Substitutions in a minibinder against a Eubacteriales methyltransferase

The target was a methyltransferase from Eubacteriales, although the sequence used may represent only one domain of it. The site was a patch of strands and adjoining loops, with exposed hydrophobic side chains bordered by several lysines.

Target sequence: MIMSDKIEIKLYVPTIDAKYDVLIPKNKRIYVVIDLLVRAINEFSGGYYKPKDLPNLYDKNSAKQIDYNLKVMESTIKNGTELILL

Starting minibinder, 93 residues: MKLVIAVIFSGGSVLESHTVEDMSPEELKEYVDKLNTKEFKEKYKKKAKLYGYDDDFDDDDNDIYLFIYNFETDKTWDGEEGEKEFLEELEKL

Predicted complex (target, then binder):
């Protein structure tokens, strides 16, 4: 197996009732990841998903907001983590 | 109960969101009622205008409403009808 620099997470976007399995980079800060997710969801939704400000990322199980200044690898996010984008 | 409550400007623009935990049904009702006051709504309409979200200000669609998400059930309550349903469900607890 090639060393993975990505984590697979399960993302729910409640405002559009959409669920995605996505890969996110371990060595990027959460605010970068949120921007990447918004761009990807915009594309996946055919342009329908267009938040005017970056949303927050929440851990579904703990109900805690993920600190956007952490790197993914410094956070509680692991493969299979369920996240809420709102 | 563990929720996210989001303040939304008409057209789906989330102005802010936050987690609400460990509130009783009575506390949640009071909190939601506070967010539906004229003072609260006017505050967020001004915020939306400052952010340029009011491009579609032309009638009844320019309002502030809540979007509520339950982490445990994935249930959502959207807008005035959703808020009414949410409050009714609180009374059953």
């Amino acid at each position: 197996m090639i060393m993975s620099d990505k984590i697979e997470i399960k993302l729910y976007v409640p405002t559009i009732d959409a669920k995605y399995d996505v890969l996110i980079p371990k060595n990027k800060r959460i605010y970068v990841v949120i921007d990447l997710l918004v761009r990807a969801i915009n594309e996946f939704s055919g342009g329908y998903y267009k938040p005017k400000d970056l949303p927050n990322l929440y851990d579904k199980n703990s109900a805690k907001q993920i600190d956007y200044n952490l790197k993914v690898m410094e956070s509680t996010i692991k493969n299979g983590t369920e996240l809420i984008l709102l | 109960m563990k929720l996210v409550i989001a303040v939304i400007f008409s057209g789906g623009s989330v102005l802010e969101s936050h987690t609400v935990e460990d509130m009783s049904p009575e506390e949640l009702k009071e909190y939601v009622d506070k967010l539906n006051t004229k003072e609260f709504k006017e505050k967020y309409k001004k915020k939306a205008k400052l952010y340029g979200y009011d491009d579609d200000f032309d009638d009844d669609d320019n309002d502030i409403y809540l979007f509520i998400y339950n982490f445990e059930t994935d249930k959502t309550w959207d807008g005035e009808e959703g808020e009414k349903e949410f409050l009714e469900e609180l009374e059953k607890l």

All structures and changes in binding described here were predicted by a computational model, not observed in experiments.

In the starting complex, binder Val4, Ala6 and Phe67 gathered around target Leu86, with Phe67 also reaching Pro14 and Thr15. Binder Tyr69 lay against target Tyr12, Pro14 and Ile84, and binder Phe71 against target Tyr58, Lys60, Ala63 and Ile84. Among the polar contacts, binder Ser17 hydrogen-bonded to target Asn56 and Tyr58, and binder Asp74 formed salt bridges with target Lys19 and Lys60. All substitutions were in the binder, and each variant was made from and compared with the baseline, the best design up to that point.

1. T19W, Y53Q and F71I together gave a variant that the model judged far less likely to bind than the starting design. Ile71 kept the backbone hydrogen bond to target Lys60 and the packing against Ala63 and Ile84, but no longer reached Tyr58. Trp19 settled against target Tyr58 and Ala63, which threonine had only grazed, and Gln53 lay against target Lys52 as tyrosine had. Losing the aromatic contact at 71 may have been costly, but so may the added bulk at 19. The starting design remained the baseline.

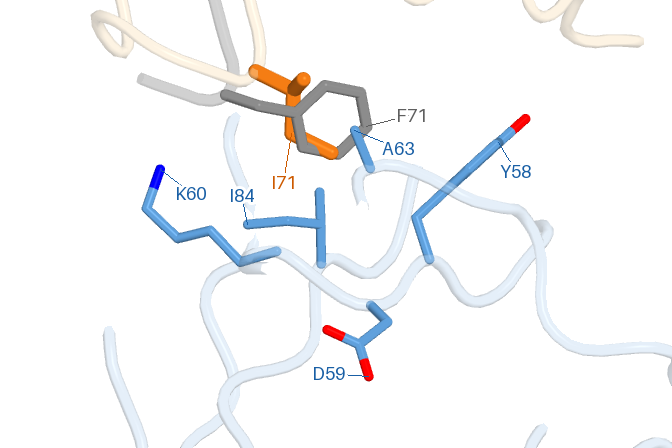
F71I is shown with the old side chain in gray, the new one in orange, and target Tyr58, Asp59, Lys60, Ala63 and Ile84 in blue. Each close-up shows one of several predicted models, with close polar atoms joined by dashes; some don't hold up in repeat predictions, and the text doesn't count them.

2. With S13P, T19F and L93I, predicted binding became far less likely. The variant could not be placed reliably on the target, so there were no new contacts to interpret. Binder Ser13 and Thr19 had made only glancing contacts, and Leu93 no consistent ones. Proline lacks an amide hydrogen and restricts the backbone, so it may have distorted the binder's second strand, which also had to accommodate Phe19. None of these substitutions was kept.

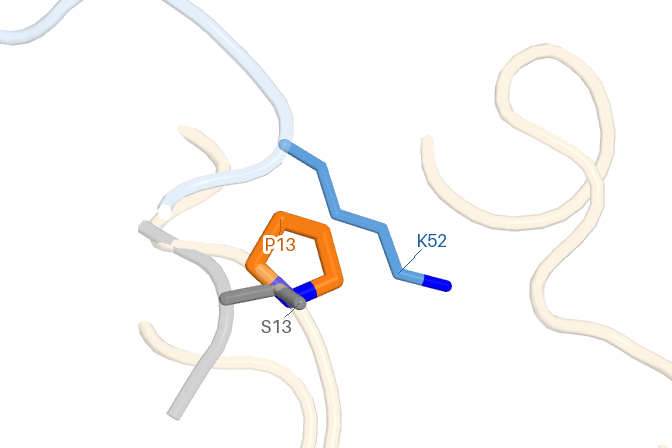
S13P is shown near target Lys52, with the variant superimposed on the earlier design's pose.

3. The combination of S17F, T19F and D55W was less likely to bind, by the model. The binder adopted a different pose, and the hydrogen bonds from its Ser17 to target Asn56 and Tyr58 were gone. The new phenylalanines lay on another hydrophobic surface, including target Val22, Leu37 and Ala40, and both made backbone hydrogen bonds with target Leu23. Binder Trp55 found no lasting partner. Two large rings on the second strand probably encouraged the move, but extensive contact elsewhere did not make a better design, and the baseline stayed.

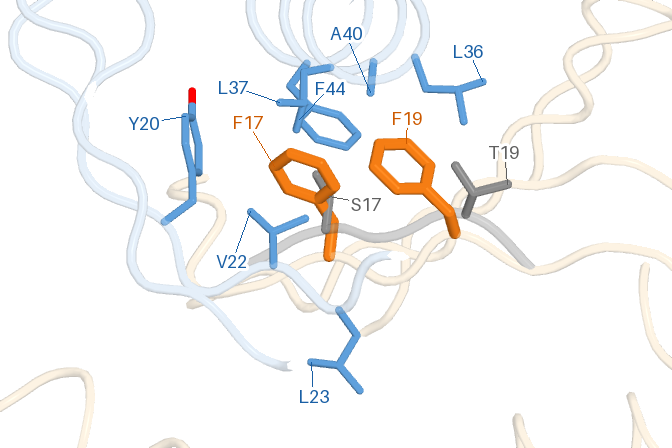
S17F and T19F are shown among target Tyr20, Val22, Leu23, Leu37, Ala40 and Phe44, with the old binder superimposed on the new pose.

4. E21Y, G52A and Y69F lowered the modelled likelihood of binding. Phe69 retained the packing against target Tyr12, Pro14 and Ile84, while Tyr21 gained packing and a hydrogen bond to the backbone of target Ala63. Binder Ala52 made no regular contact, but its neighbour Tyr53 lost its hold on target Lys52. Replacing a flexible glycine may have shifted that loop, or the hydroxyl at 69 may have mattered; the contacts did not settle it. The variant was dropped.

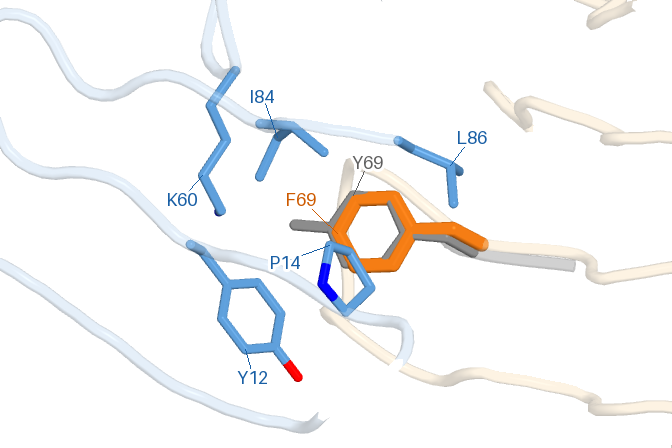
Y69F is shown with target Tyr12, Pro14, Lys60, Ile84 and Leu86.

5. A variant carrying H18Y, F71M and T76F was predicted to be less likely to bind. Met71 touched the same target residues as phenylalanine, but its backbone hydrogen bond to target Lys60 was missing. Phe76 came against target Asp17, a poor partner for a nonpolar ring, and position 18 stayed clear of the target. A rigid ring at 71 may have positioned the loop better than flexible methionine did, though that change was not tested alone. The baseline was unchanged.

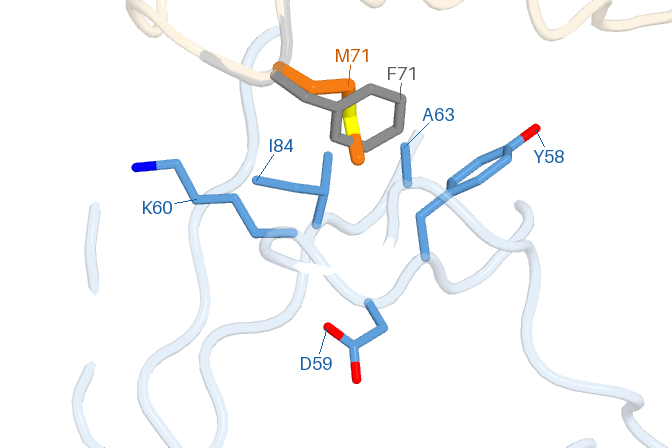
F71M is shown beside target Tyr58, Asp59, Lys60, Ala63 and Ile84.

6. S13T and E21D made the binder more likely to bind, by the model. Thr13 brushed target Lys52 much as serine had, and the shorter Asp21 gave up glutamate's faint contacts with target Ser62, Ala63 and Lys64. These contacts did not explain the gain. One possibility was that threonine, whose branched side chain favors an extended backbone, steadied the second strand. Both substitutions entered the baseline.

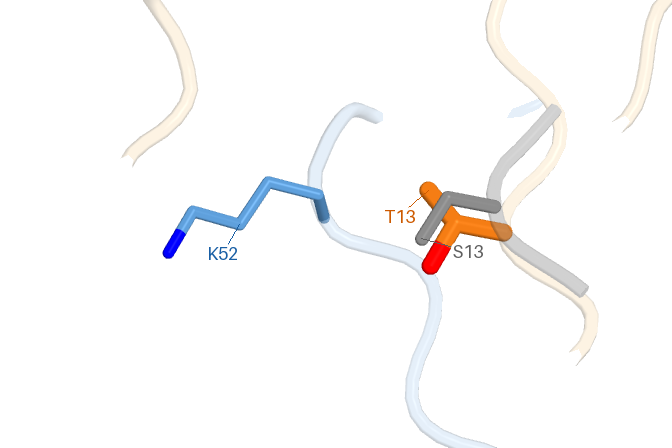
S13T is shown next to target Lys52.

7. After K2R, S17I and F67L, the model rated binding less likely. In the new baseline, binder Ser17 had hydrogen-bonded to target Asn56, Tyr58 and the backbone of Leu86; Ile17 offered only packing against Tyr58 and Leu86. Binder Val4, His18 and Thr19 all lost contact with target Tyr58, suggesting that the larger side chain had displaced the strand. Leu67 kept phenylalanine's partners, and Arg2 exchanged packing against target Ala63 for a hydrogen bond to the Ser62 backbone. New contacts with target Thr15, Lys50 and Lys52 evidently did not compensate, and the variant was set aside.

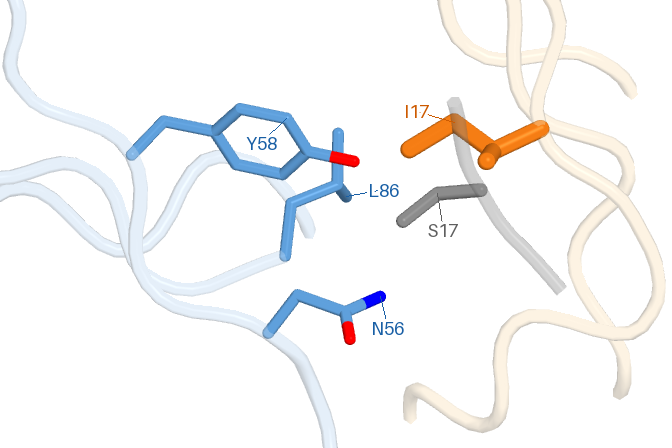
S17I is shown with target Asn56, Tyr58 and Leu86.

8. T19P, F67W and F71Y left the design far less likely to bind in the prediction. No dependable arrangement of the complex emerged. All three original residues had rested against the target: Thr19 on Tyr58, Phe67 on Pro14, Thr15 and Leu86, and Phe71 on the patch around Ile84. Proline could have disrupted the strand, and the enlarged rings could have crowded surfaces that suited phenylalanine. The baseline was retained.

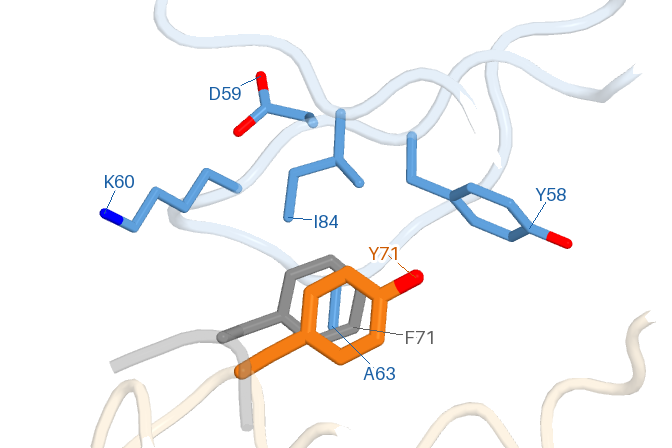
F71Y is shown among target Tyr58, Asp59, Lys60, Ala63 and Ile84.

9. G12I, H18E and K41R raised the computed likelihood of binding. Where glycine had offered no side chain, Ile12 packed against the target loop at Tyr49, Lys50 and Pro51. Binder Thr13 gained a hydrogen bond to the backbone of target Lys52, and binder Val14 met target Leu86. Meanwhile position 18 lost its backbone bond to target Tyr58, binder Ser17 lost its bonds involving backbone atoms, and Arg41 remained outside the interface. The added hydrophobic contact at 12 seemed the likeliest cause, although it was not isolated. All three were carried forward.

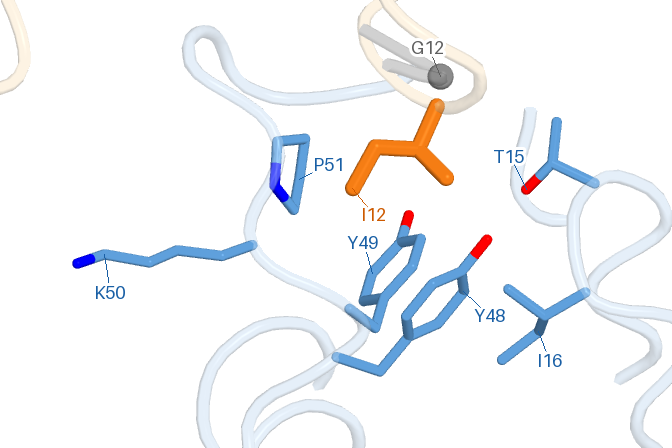
G12I is shown with target Thr15, Ile16, Tyr48, Tyr49, Lys50 and Pro51.

10. For V4K, F67Y and D74N, the model found binding far less likely. It produced no trustworthy pose, so any explanation rested on the old contacts. Lys4 put a charge where valine had covered target Tyr58 and Leu86, and Tyr67 added a hydroxyl near the same leucine. Asn74 removed the charge that had paired with target Lys19 and Lys60. Burying polar groups and removing salt bridges could each have contributed, and nothing was kept.

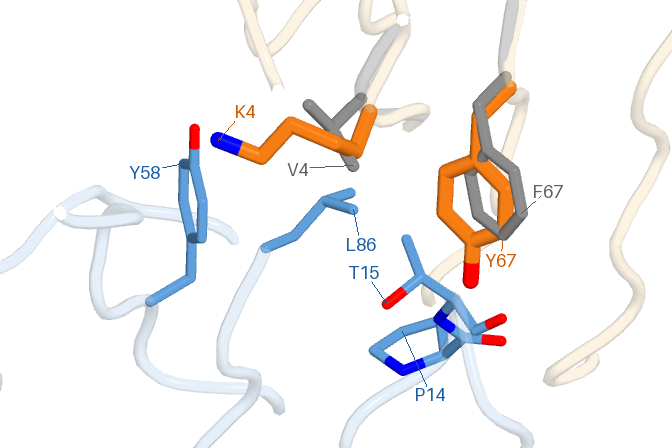
F67Y and V4K are shown with target Pro14, Thr15, Tyr58 and Leu86, with the variant superimposed on the earlier design's pose.

11. With I8L and T19V, the binder was about as likely to bind as the baseline, by the model. Leu8 made firmer contact with target Thr15, and Val19 added target Ala63 to the existing packing against Tyr58. Binder Ile12 exchanged target Lys50 for Tyr48. These modest adjustments either mattered little or offset each other, and the baseline stayed as it was.

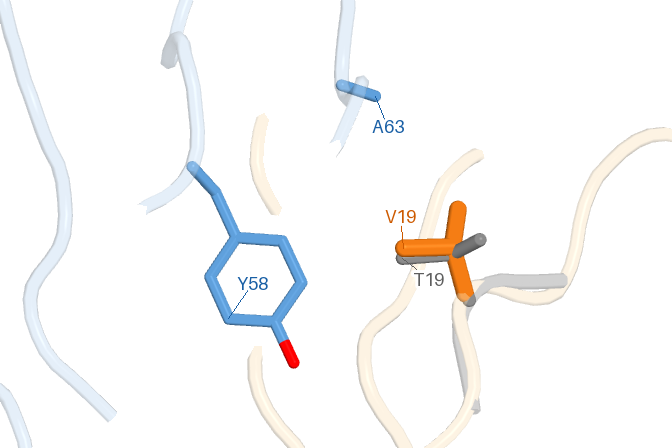
T19V is shown beside target Tyr58 and Ala63.

12. D54I, Y69E and D74N produced a variant predicted to be far less likely to bind. Its position on the target could not be established. Glutamate at 69 replaced a ring that had covered target Tyr12, Pro14 and Ile84, a surface offering little compensation for stripping water from a carboxylate. Asn74 again removed the partner charge for target Lys19 and Lys60. Binder Asp54 had made no persistent contact, so the other two changes were the stronger suspects. The variant was discarded.

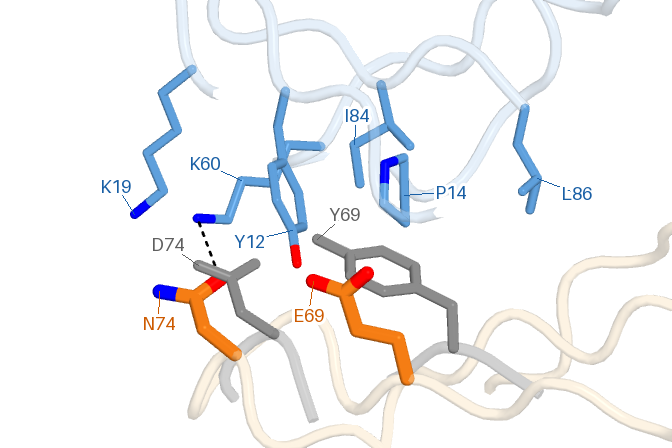
Y69E and D74N are shown with target Tyr12, Pro14, Lys19, Lys60, Ile84 and Leu86.

13. V14S, Y51E and D54S made modelled binding less likely. In the baseline, Tyr51 on the binder's second helix had packed against target Lys52 and Asp53 and hydrogen-bonded to the latter. Glu51 instead brought a negative charge close to that aspartate, presumably repelling it. Ser14 only skimmed target Leu86, and Ser54 stayed off the target. Binder Tyr53 picked up a hydrogen bond to target Asp53, while binder Asp74 lost its packing against target Tyr12. The baseline stood.

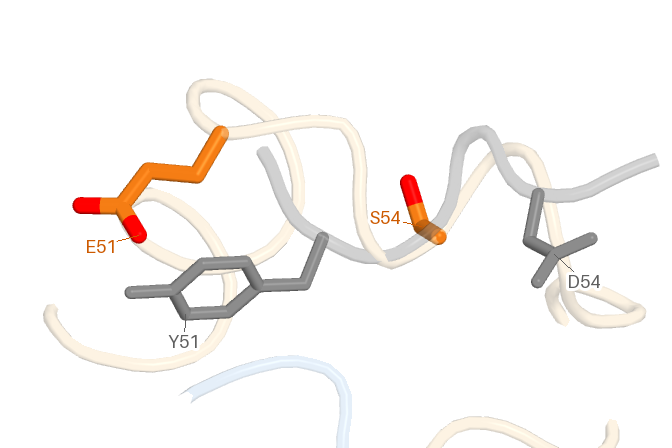
Y51E and D54S are shown with the old binder superimposed on the new pose and no target residue near enough to draw.

14. The variant with I8F, T19Q and R41K was far less likely to bind, according to the model. Locally it looked reasonable: Phe8 rested on target Thr15, and Gln19 kept target Tyr58 while bonding to the Ala63 backbone. Position 41 still made no contact. However, binder Ile12 lost target Lys50 and Pro51, and binder Thr13 lost its bond to the target Lys52 backbone. The larger side chains may have levered the second strand away from that loop. None was carried forward.

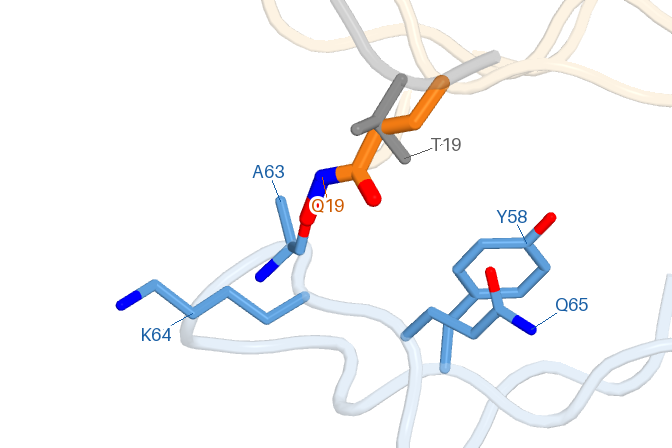
T19Q is shown with target Tyr58, Ala63, Lys64 and Gln65.

15. Pairing F67A with D74N reduced the predicted likelihood of binding. Ala67 was too short to reach target Pro14, Thr15 or Leu86, and Asn74 lost the salt bridges, keeping only marginal contact with target Tyr12 and Lys60. Binder Ser17 and Thr19 gained hydrogen bonds, though Thr19 came off target Tyr58. The decline was smaller than in the other D74N variants, suggesting that their accompanying substitutions had added to the damage. The baseline was kept.

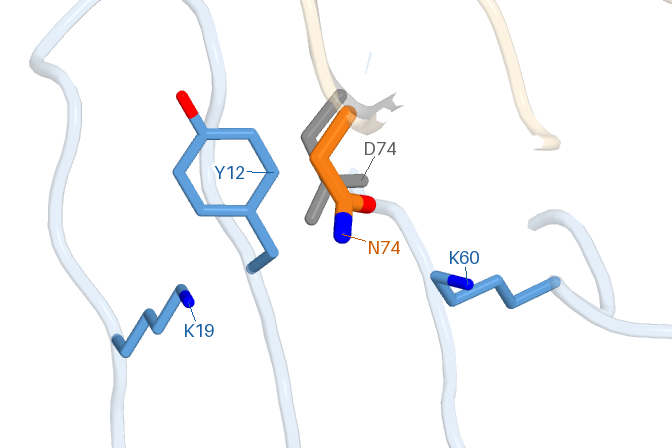
D74N is shown near target Tyr12, Lys19 and Lys60.

16. S17A, T19V and D21T yielded a design more likely to bind, by the model. Ala17 gave up the hydrogen bonds to target Asn56 and Tyr58, so these appeared dispensable. Val19, with a methyl in place of threonine's hydroxyl, packed against target Tyr58 and Ala63, and Thr21 made no stable contact. Since T19V had brought no gain alongside I8L, it could not be credited alone. A small nonpolar pair may have been easier to bury beside target Tyr58. This variant became the baseline.

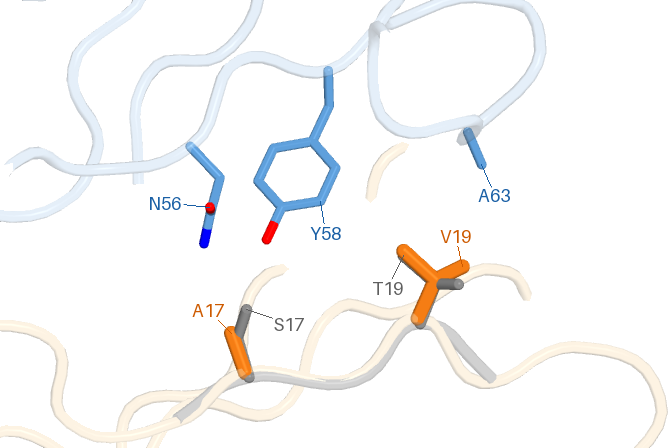
T19V and S17A are shown with target Asn56, Tyr58 and Ala63.

Variant 16 was the best overall, with a confidently predicted interface, and by the model it was far more likely to bind than the starting design. Relative to the start, it carried G12I, S13T, S17A, H18E, T19V, E21T and K41R.

Final sequence: MKLVIAVIFSGITVLEAEVVTDMSPEELKEYVDKLNTKEFREKYKKKAKLYGYDDDFDDDDNDIYLFIYNFETDKTWDGEEGEKEFLEELEKL

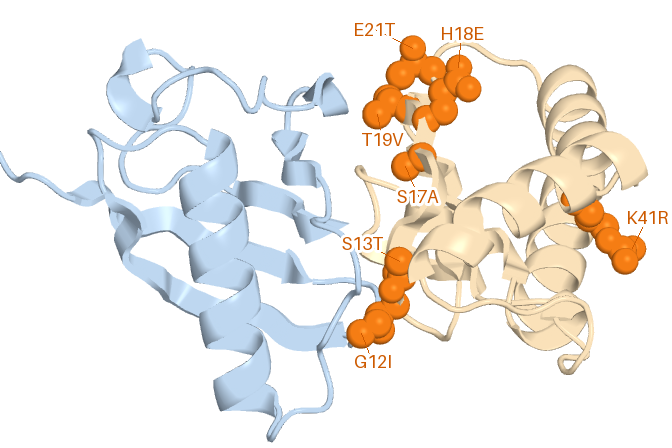
The whole final complex is shown with the target in pale blue, the binder in pale orange, and side chains that differ from the start as orange spheres.

The predictions favored a hydrophobic binder face over target Pro14, Tyr58, Ile84 and Leu86. Binder Phe67, Tyr69 and Phe71 supplied the rings, and every variant that altered one fared worse, although always with other substitutions present. Compact nonpolar residues at binder positions 4, 6 and 14 surrounded target Leu86. Along the second strand, the model favored isoleucine at 12 and threonine at 13 against the target loop from Tyr49 to Lys52, a small residue at 17, and valine or threonine at 19. At the edges, it favored keeping binder Asp74 by target Lys19 and Lys60, and binder Tyr51 by target Asp53. The features to avoid, as inferred from these combinations, were proline in the second strand, large side chains at 17 or 19, charge at 4 or 69, an acid at 51, and loss of the acid at 74.